# Designing a minibinder for POP5

The binder covers a surface of helices, strands and loops on ribonuclease P/MRP protein subunit POP5 from Astigmata. A phenylalanine and nearby leucine and alanine residues form a hydrophobic patch there, bordered by charged side chains. All structures and binding outcomes here are computed, with no experimental measurements behind them.

Target sequence: MPPVKRRYILFRIDFIGIDDTIQQQQRPRPIIHEGDLIHSVRDMVQKLYGDYGLASILFNFHAKKFDLTTRTGVFAVKRESYKFLITSLPLIQTIKNYSIRFTILKISGTIRGTLRSLQGYHGRMIHNYKQMLAERKHNQQQQVQEIEKGYESIVDSLIERQN

Starting binder, 92 residues: DDDDDDDDEDMSIDTFLEDIELLNPKSFEYLWNKYAKKGPGAFYRRIMRKFKHFYEEAKKSGDKDKLEKLKKAYAKFQSLHKDHLKKLAANQ

Computed backbone of the complex, before any changes:
């Protein structure tokens, strides 16, 4: 079997010290863009591995999408460089003055494997909101719609690579 | 023949510009040597294709800020390249 050339890292971020209810209800919400994530990863890789690590990910590392509502996203990186990301992500503690934690949900060599893992994760998230809805029906539909929109956005980004 | 051409379609112009900004003499040398397996100057040719692609994109969209940032990035990249060629010539 020929080796796959890329690794896709499905991840989630959590904001430390901010209640999830506050994160979803308060306006303005924490605003973190894909560029902020990429910048924090490059900084940590260079801090841990110096210019060798930096060179290993320069021009070879992208964020496909990040959805702030679900706090999930996908990094794409060349196969020979993915270990720099997986060792650096847990050590990143702040982005734009927010205390955060990265959690790696799945590492896959294919877009299909990434999509399957994303679908499973979002399905569990929707299921959890529906369980809460059995007790508070009046606002859970909007949360489900937001999760579905976030999922569709990430899927669209992954499919665009195959053009 | 390593199929690196498809990687260019995934990178945004902003990510590319930031990568050039972070590039330094040591990371340039590592990348130069890494790509040398595909032929002399293969790293340079790959990055020049990216510059051509993003310049055409920014010119088509009329984005003057992106064009200015591309000019600065190009000058930096060319300076790193020239300094690296001097280093190679000194080592024979």
């Amino acid at each position: 079997m020929p080796p796959v050339k890329r690794r896709y890292i499905l991840f989630r971020i959590d904001f430390i010290g901010i209640d999830d209810t506050i994160q979803q209800q308060q306006r303005p919400r924490p605003i973190i863009h894909e560029g902020d994530l990429i910048h924090s990863v490059r900084d940590m890789v260079q801090k841990l591995y110096g210019d060798y690590g930096l060179a290993s990910i320069l021009f070879n590392f992208h964020a496909k999408k990040f959805d702030l509502t679900t706090r999930t996203g996908v990094f794409a990186v060349k196969r020979e460089s993915y270990k720099f990301l997986i060792t650096s992500l847990p050590l990143i503690q702040t982005i734009k003055n927010y205390s955060i934690r990265f959690t790696i949900l799945k590492i896959s060599g294919t877009i299909r494997g990434t999509l399957r893992s994303l679908q499973g994760y979002h399905g569990r998230m929707i299921h959890n909101y529906k369980q809460m809805l059995a007790e508070r029906k009046h606002n859970q539909q909007q949360q489900v719609q937001e999760i579905e929109k976030g999922y569709e956005s990430i899927v669209d980004s992954l499919i665009e690579r195959q053009n | 023949d390593d199929d690196d051409d498809d990687d260019d379609e995934d990178m945004s112009i902003d990510t590319f510009l930031e990568d050039i900004e972070l590039l330094n003499p040591k990371s340039f040398e590592y990348l130069w040597n890494k790509y040398a397996k595909k032929g002399p100057g293969a790293f340079y040719r790959r990055i020049m294709r990216k510059f051509k692609h993003f310049y055409e994109e920014a010119k088509k969209s009329g984005d003057k800020d992106k064009l200015e940032k591309l000019k600065k990035a190009y000058a930096k990249f060319q300076s790193l390249h020239k300094d690296h060629l001097k280093k190679l010539a000194a080592n024979q």

Each round mutates the best design so far, beginning with this binder.

## Round 1

The binder's Asp3 pairs with target Lys5, its Tyr30 lies against target Asp51, Tyr52 and Ala55, and its Ile47 meets target Phe59. What do D3L, Y30H and I47V do?

Predicted affinity falls, and the mutations are dropped. Leu3 and Val47 make no lasting contact, and His30 loses target Asp51. Any of these losses could be responsible.

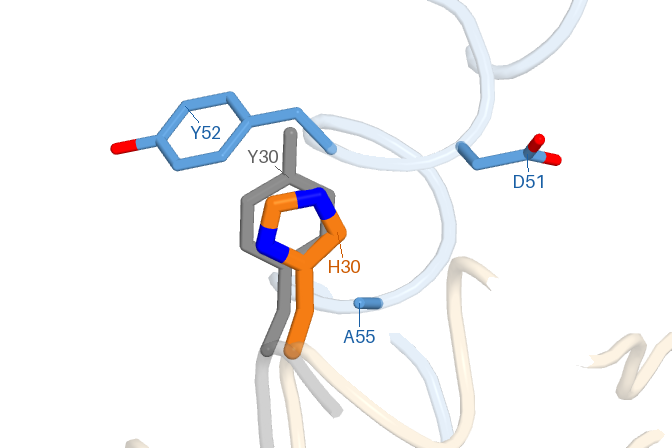
Y30H beside target Asp51, Tyr52 and Ala55, with the old side chain gray, the new one orange and target residues blue. Throughout, dashed lines are the polar contacts of just the one model drawn; the discussion ignores those that don't recur across predictions.

## Round 2

Binder Asp4 forms a salt bridge with target Lys78, binder Asp6 hydrogen-bonds through its backbone to target Arg6, and binder Leu23 touches target Phe59. How do D4Y, D6M and L23F fare?

The variant ranks far lower and is discarded. It cannot be placed reliably on the target, so no contacts explain the result.

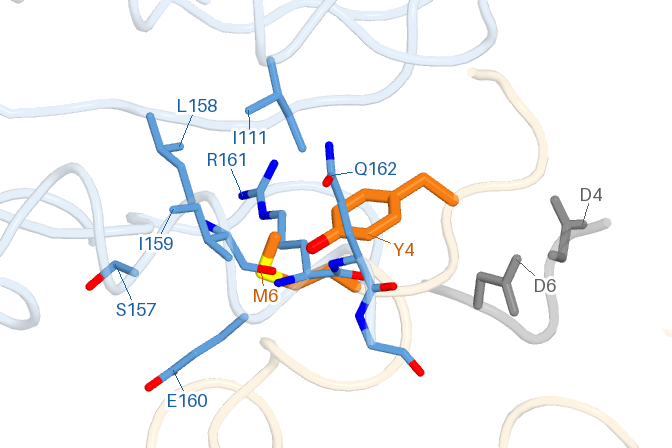
D4Y and D6M, overlaid on the earlier pose, with target Ile111 and Ser157 through Asn163.

## Round 3

Binder Asp7 pairs with target Arg6 and Lys78, while binder Asp10 pairs with target Arg6 and Lys64 and touches His62. What follows D7W and D10Y, plus Y30W over target Asp51, Tyr52 and Ala55?

This is a much poorer predicted binder, so the start stays. Trp7 disengages, Tyr10 keeps its neighbors without salt bridges, and Trp30 loses target Asp51. Lost charge pairing, extra bulk or both may contribute.

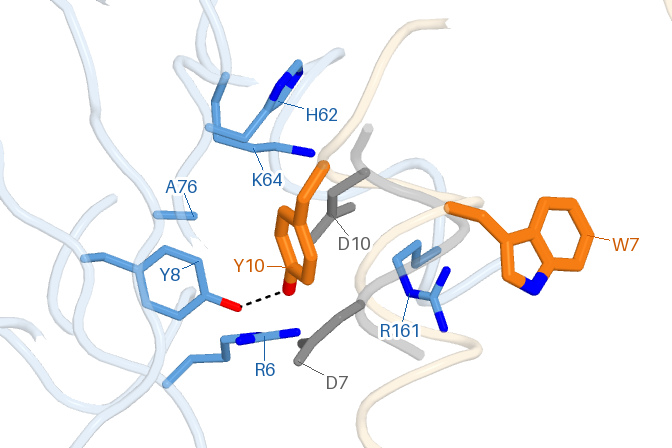
D7W and D10Y near target Arg6, His62 and Lys64, with the old binder overlaid on the new pose.

## Round 4

Ser79, in the binder's fifth helix, has no regular partner on the target. Does S79Q matter?

The ranking hardly moves, and Ser79 stays. Glutamine also makes no lasting contact. Elsewhere, the salt bridge from binder Asp7 to target Arg6 disappears at no evident cost.

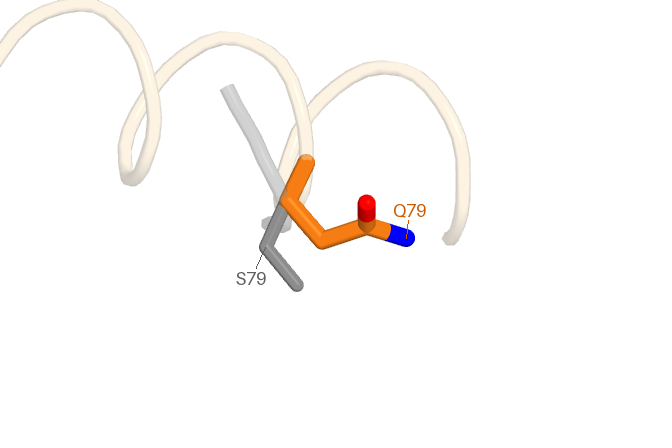
S79Q, with no target residue close enough to draw.

## Round 5

The binder's Asp6 backbone bonds to target Arg6, its Lys26 touches target Asp51, its Tyr30 covers target Asp51, Tyr52 and Ala55, and its Lys86 lies outside the interface. What comes of D6E, K26R, Y30I and K86A?

Predicted affinity rises, and all four are carried forward. Arg26 and Ile30 keep their predecessors' partners, Glu6 only grazes target Arg6, and Ala86 remains unengaged. Compact isoleucine may fit the target helix better, but no single mutation can be credited.

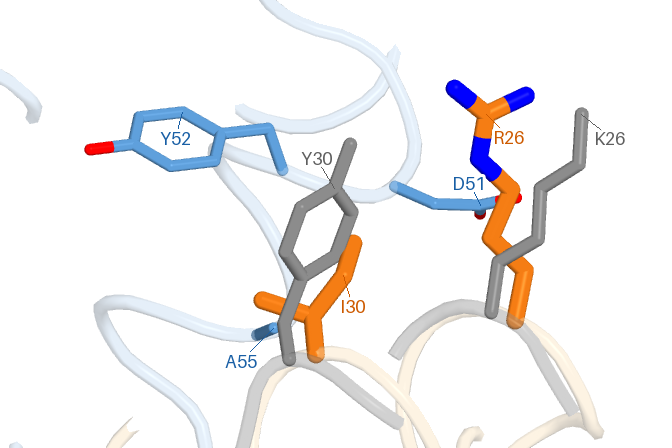
Y30I and K26R with target Asp51, Tyr52 and Ala55.

## Round 6

Binder Ile30, in the third helix, now rests against target Asp51, Tyr52 and Ala55. What does I30A do?

Predicted affinity falls sharply, so isoleucine stays. Ala30 merely brushes target Ala55. This lone mutation suggests that the position needs enough side chain to span the patch, which a methyl group cannot do.

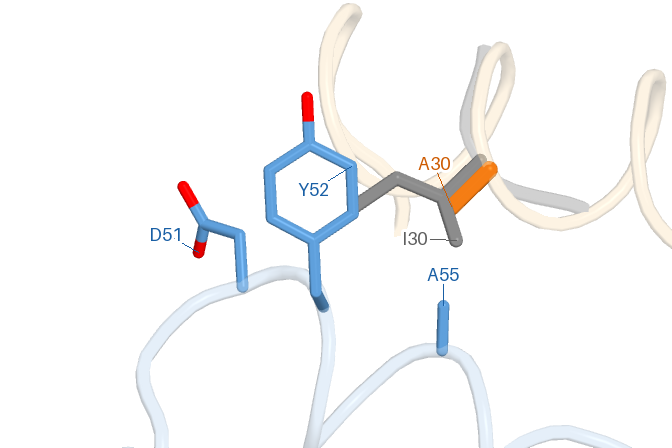
I30A with target Asp51, Tyr52 and Ala55.

## Round 7

Binder Asp7 now grazes target Arg6 and His62, while binder Ile20 and Phe43 touch target Phe59. How does the design respond to D7R, I20A and F43E?

It ranks about the same, and the mutations are not kept. The binder shifts: its Arg7 has no stable partner, its Ala20 still reaches target Phe59, and its Glu43 forms a salt bridge with target Lys78. That bridge and new hydrogen bonds to target Tyr8 and Tyr52 may offset lost hydrophobic contact.

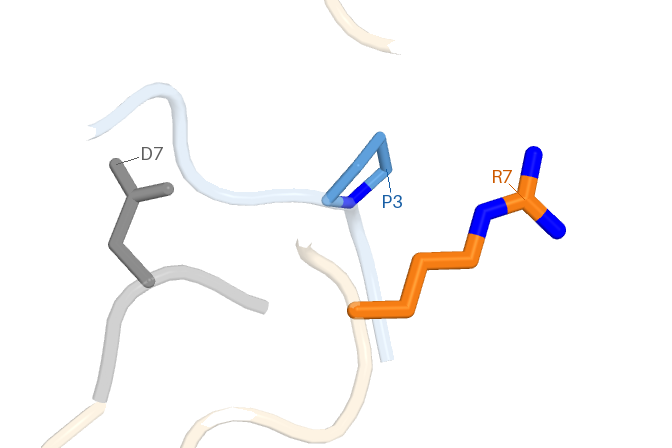
D7R near target Pro3, with the old binder overlaid on the new pose.

## Round 8

Binder Met11, Leu23 and Phe43 gather around target Phe59, and binder Ser27 touches target Ala55. What happens with M11Q, L23M, S27P and F43I?

The variant is expected to be a weaker binder and is set aside. Met23 keeps its contact, but Gln11 moves to target His62, Pro27 moves to target Asp51, and Ile43 disengages. Thinner coverage of target Phe59 and proline's strain on a helix are both plausible causes.

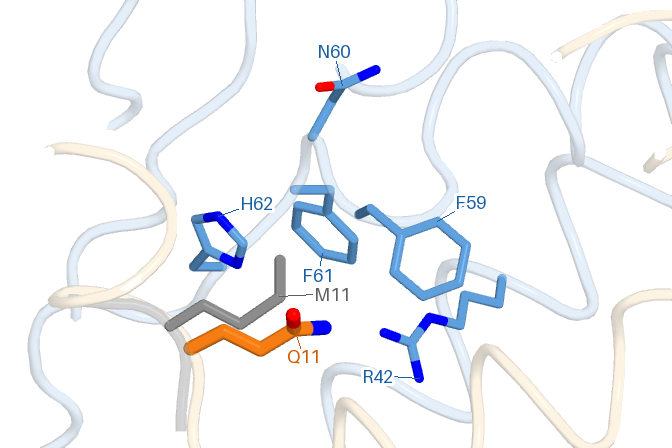
M11Q with target Arg42 and Phe59 through His62.

## Round 9

Glu9, in the binder's first helix, makes no lasting target contact. What is the effect of E9Q?

Predicted affinity is essentially unchanged, and Glu9 stays. Gln9 is equally unengaged. Binder Asp3 and Asp7 gain salt bridges to target Lys5 and Arg6, respectively, suggesting that these pairs add little.

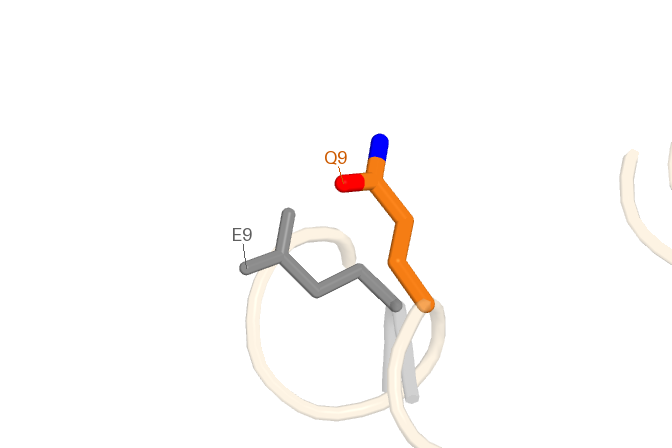
E9Q, with no target residue near enough to show.

## Round 10

Binder Asp19 pairs with target Arg42, touches target Leu58 and Phe59, and hydrogen-bonds to the latter's backbone. Binder Asp8 grazes target Arg6, while binder Leu22 and Phe43 meet target Arg42 and Phe59, respectively. Where do D8S, D19P, L22H and F43Y lead?

The design ranks far lower and is dropped. Pro19 keeps its packing but loses the salt bridge and hydrogen bond, His22 turns to target His39, and Ser8 disengages. Binder Tyr43 only skims target Phe59, which also loses binder Met11 and Phe16. Proline, uncharged and awkward in helices, is a likely contributor, though it is not tested alone.

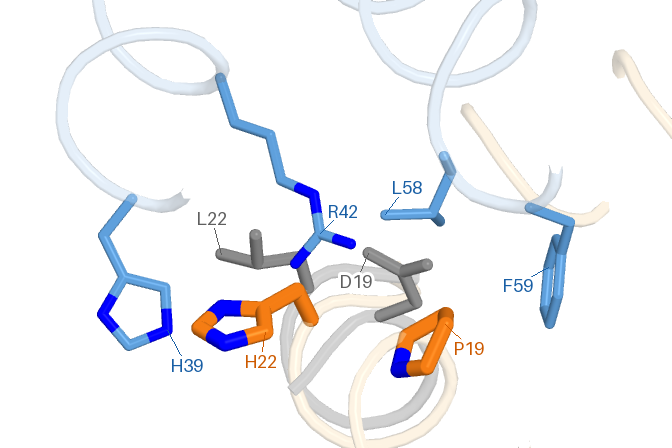
D19P and L22H with target His39, Arg42, Leu58 and Phe59.

## Round 11

Binder Ser27 sits in the third helix against target Ala55. How does S27V compare?

It is a better predicted binder and becomes the best design so far. Val27 touches target Asp51 as well as Ala55, and binder Leu22 reaches target Leu58. Valine's branched, nonpolar side chain probably covers the target helix more fully, outweighing a lost hydrogen bond from binder Asn24 to target Asp51.

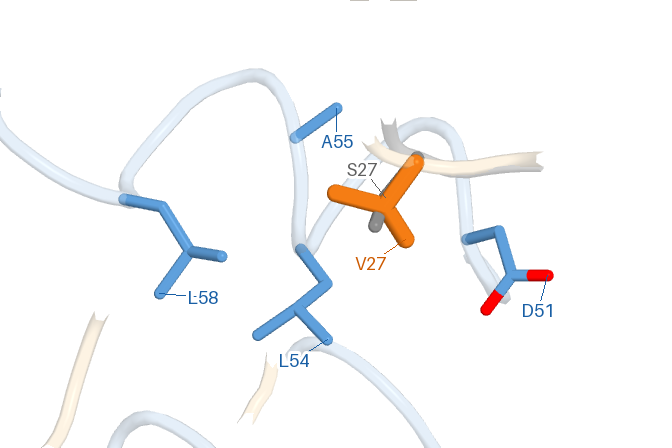
S27V with target Asp51, Leu54, Ala55 and Leu58.

## Round 12

Binder Glu18 forms a salt bridge with target Arg42, while binder Lys69 and Leu88 lie outside the interface. What do E18G, K69Q and L88K bring?

The variant ranks higher, and all three are kept. Gly18 scarcely reaches target Arg42, Gln69 and Lys88 remain unengaged, and binder Thr15 gains contact with target His62. The second helix may settle differently, but the contacts do not clearly explain the gain.

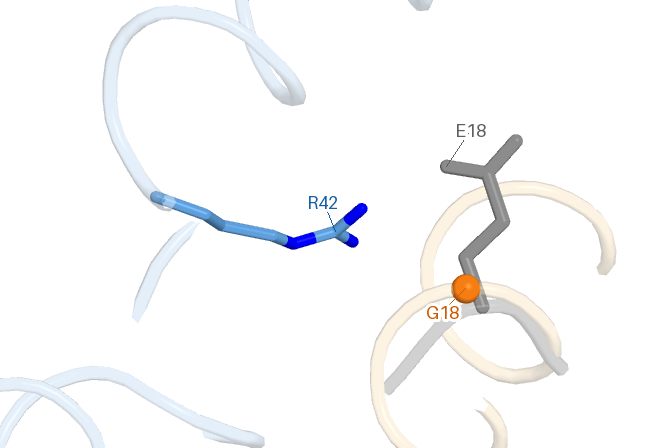
E18G beside target Arg42.

## Round 13

Binder Tyr35 lightly brushes target Asn60. Does Y35Q change anything?

Predicted affinity holds about level, and tyrosine stays. Gln35 loses the contact, which was probably too faint to matter.

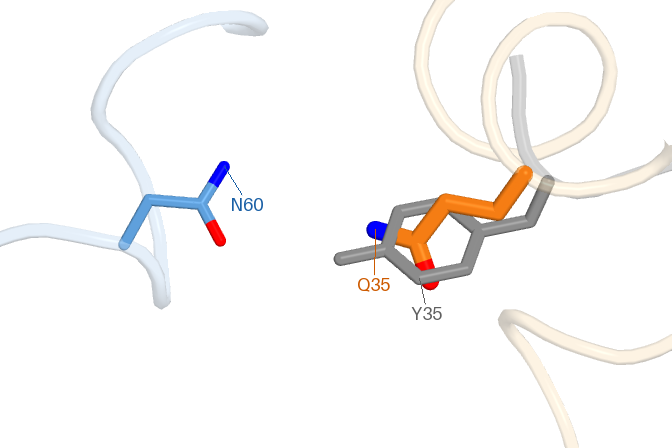
Y35Q beside target Asn60.

## Round 14

Binder Asp4 now only skims target Lys78. What does D4Q do?

The ranking is similar, so aspartate remains. Gln4 has no stable partner, and the negative charge here appears dispensable.

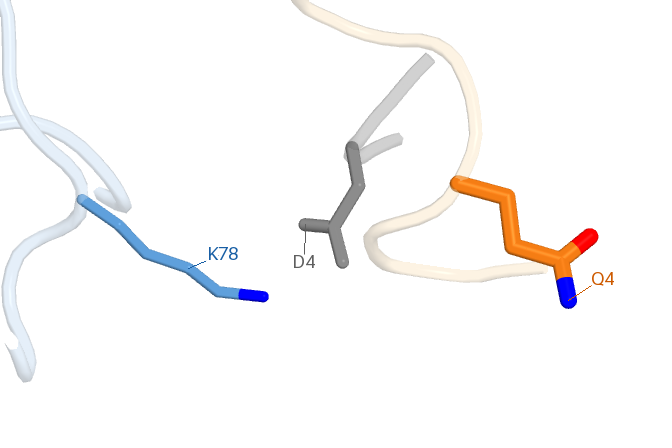
D4Q beside target Lys78.

## Round 15

Binder Leu31 rests against target Ala55 and Phe59. How does L31I fare?

It is a comparable predicted binder and is not adopted. Ile31 keeps the same partners, suggesting that either hydrophobic shape fits. A new salt bridge from binder Arg26 to target Asp51 brings no evident benefit.

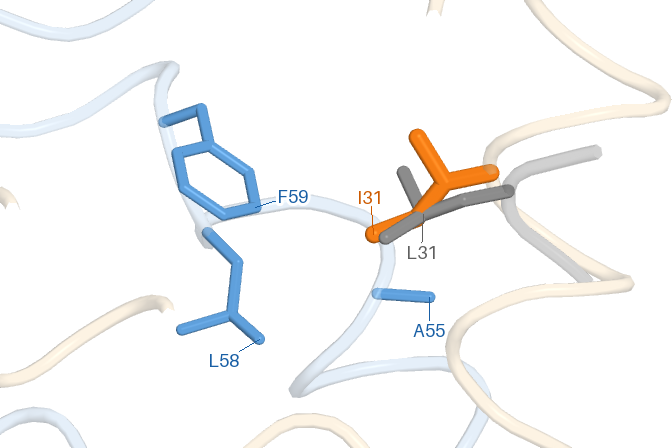
L31I with target Ala55, Leu58 and Phe59.

## The final design

The overall best comes from round 12 and ranks far higher than the start, with a confidently predicted interface. It carries D6E, E18G, K26R, S27V, Y30I, K69Q, K86A and L88K.

Final sequence: DDDDDEDDEDMSIDTFLGDIELLNPRVFEILWNKYAKKGPGAFYRRIMRKFKHFYEEAKKSGDKDKLEQLKKAYAKFQSLHKDHLAKKAANQ

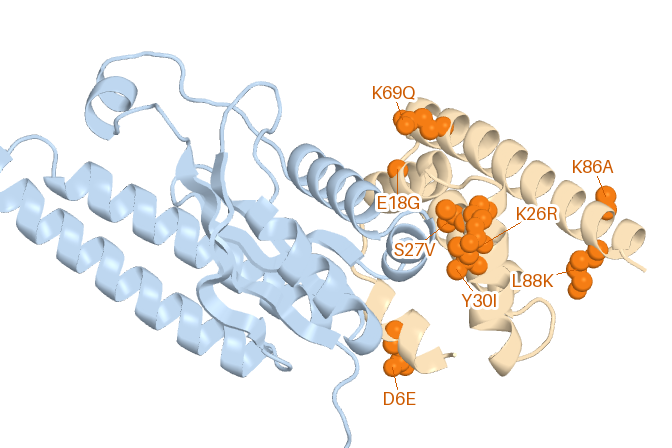
The final complex, with the target pale blue, the binder pale orange and side chains that differ from the start as orange spheres.

## What this target wants

The predictions favor a hydrophobic cradle for target Phe59, built here from binder Met11, Phe16, Ile20, Leu23, Leu31, Phe43 and Ile47. Beside it, the best design keeps an acidic Asp19 paired with target Arg42, a nonpolar Leu22 against target Leu54 and Leu58, and an Arg46 that hydrogen-bonds to target Asn60 and the Phe59 backbone.

The clearest evidence concerns the target helix bearing Asp51, Tyr52 and Ala55. There the predictions favor branched, nonpolar binder side chains: valine over serine at 27 and isoleucine over alanine at 30.

Avoid trimming position 30 to alanine. Prolines in interface helices and bulky replacements for several aspartates near the binder's N-terminus also look risky, though both appear only in combined mutations. Extra salt bridges at the edge of the interface do not reliably raise predicted affinity.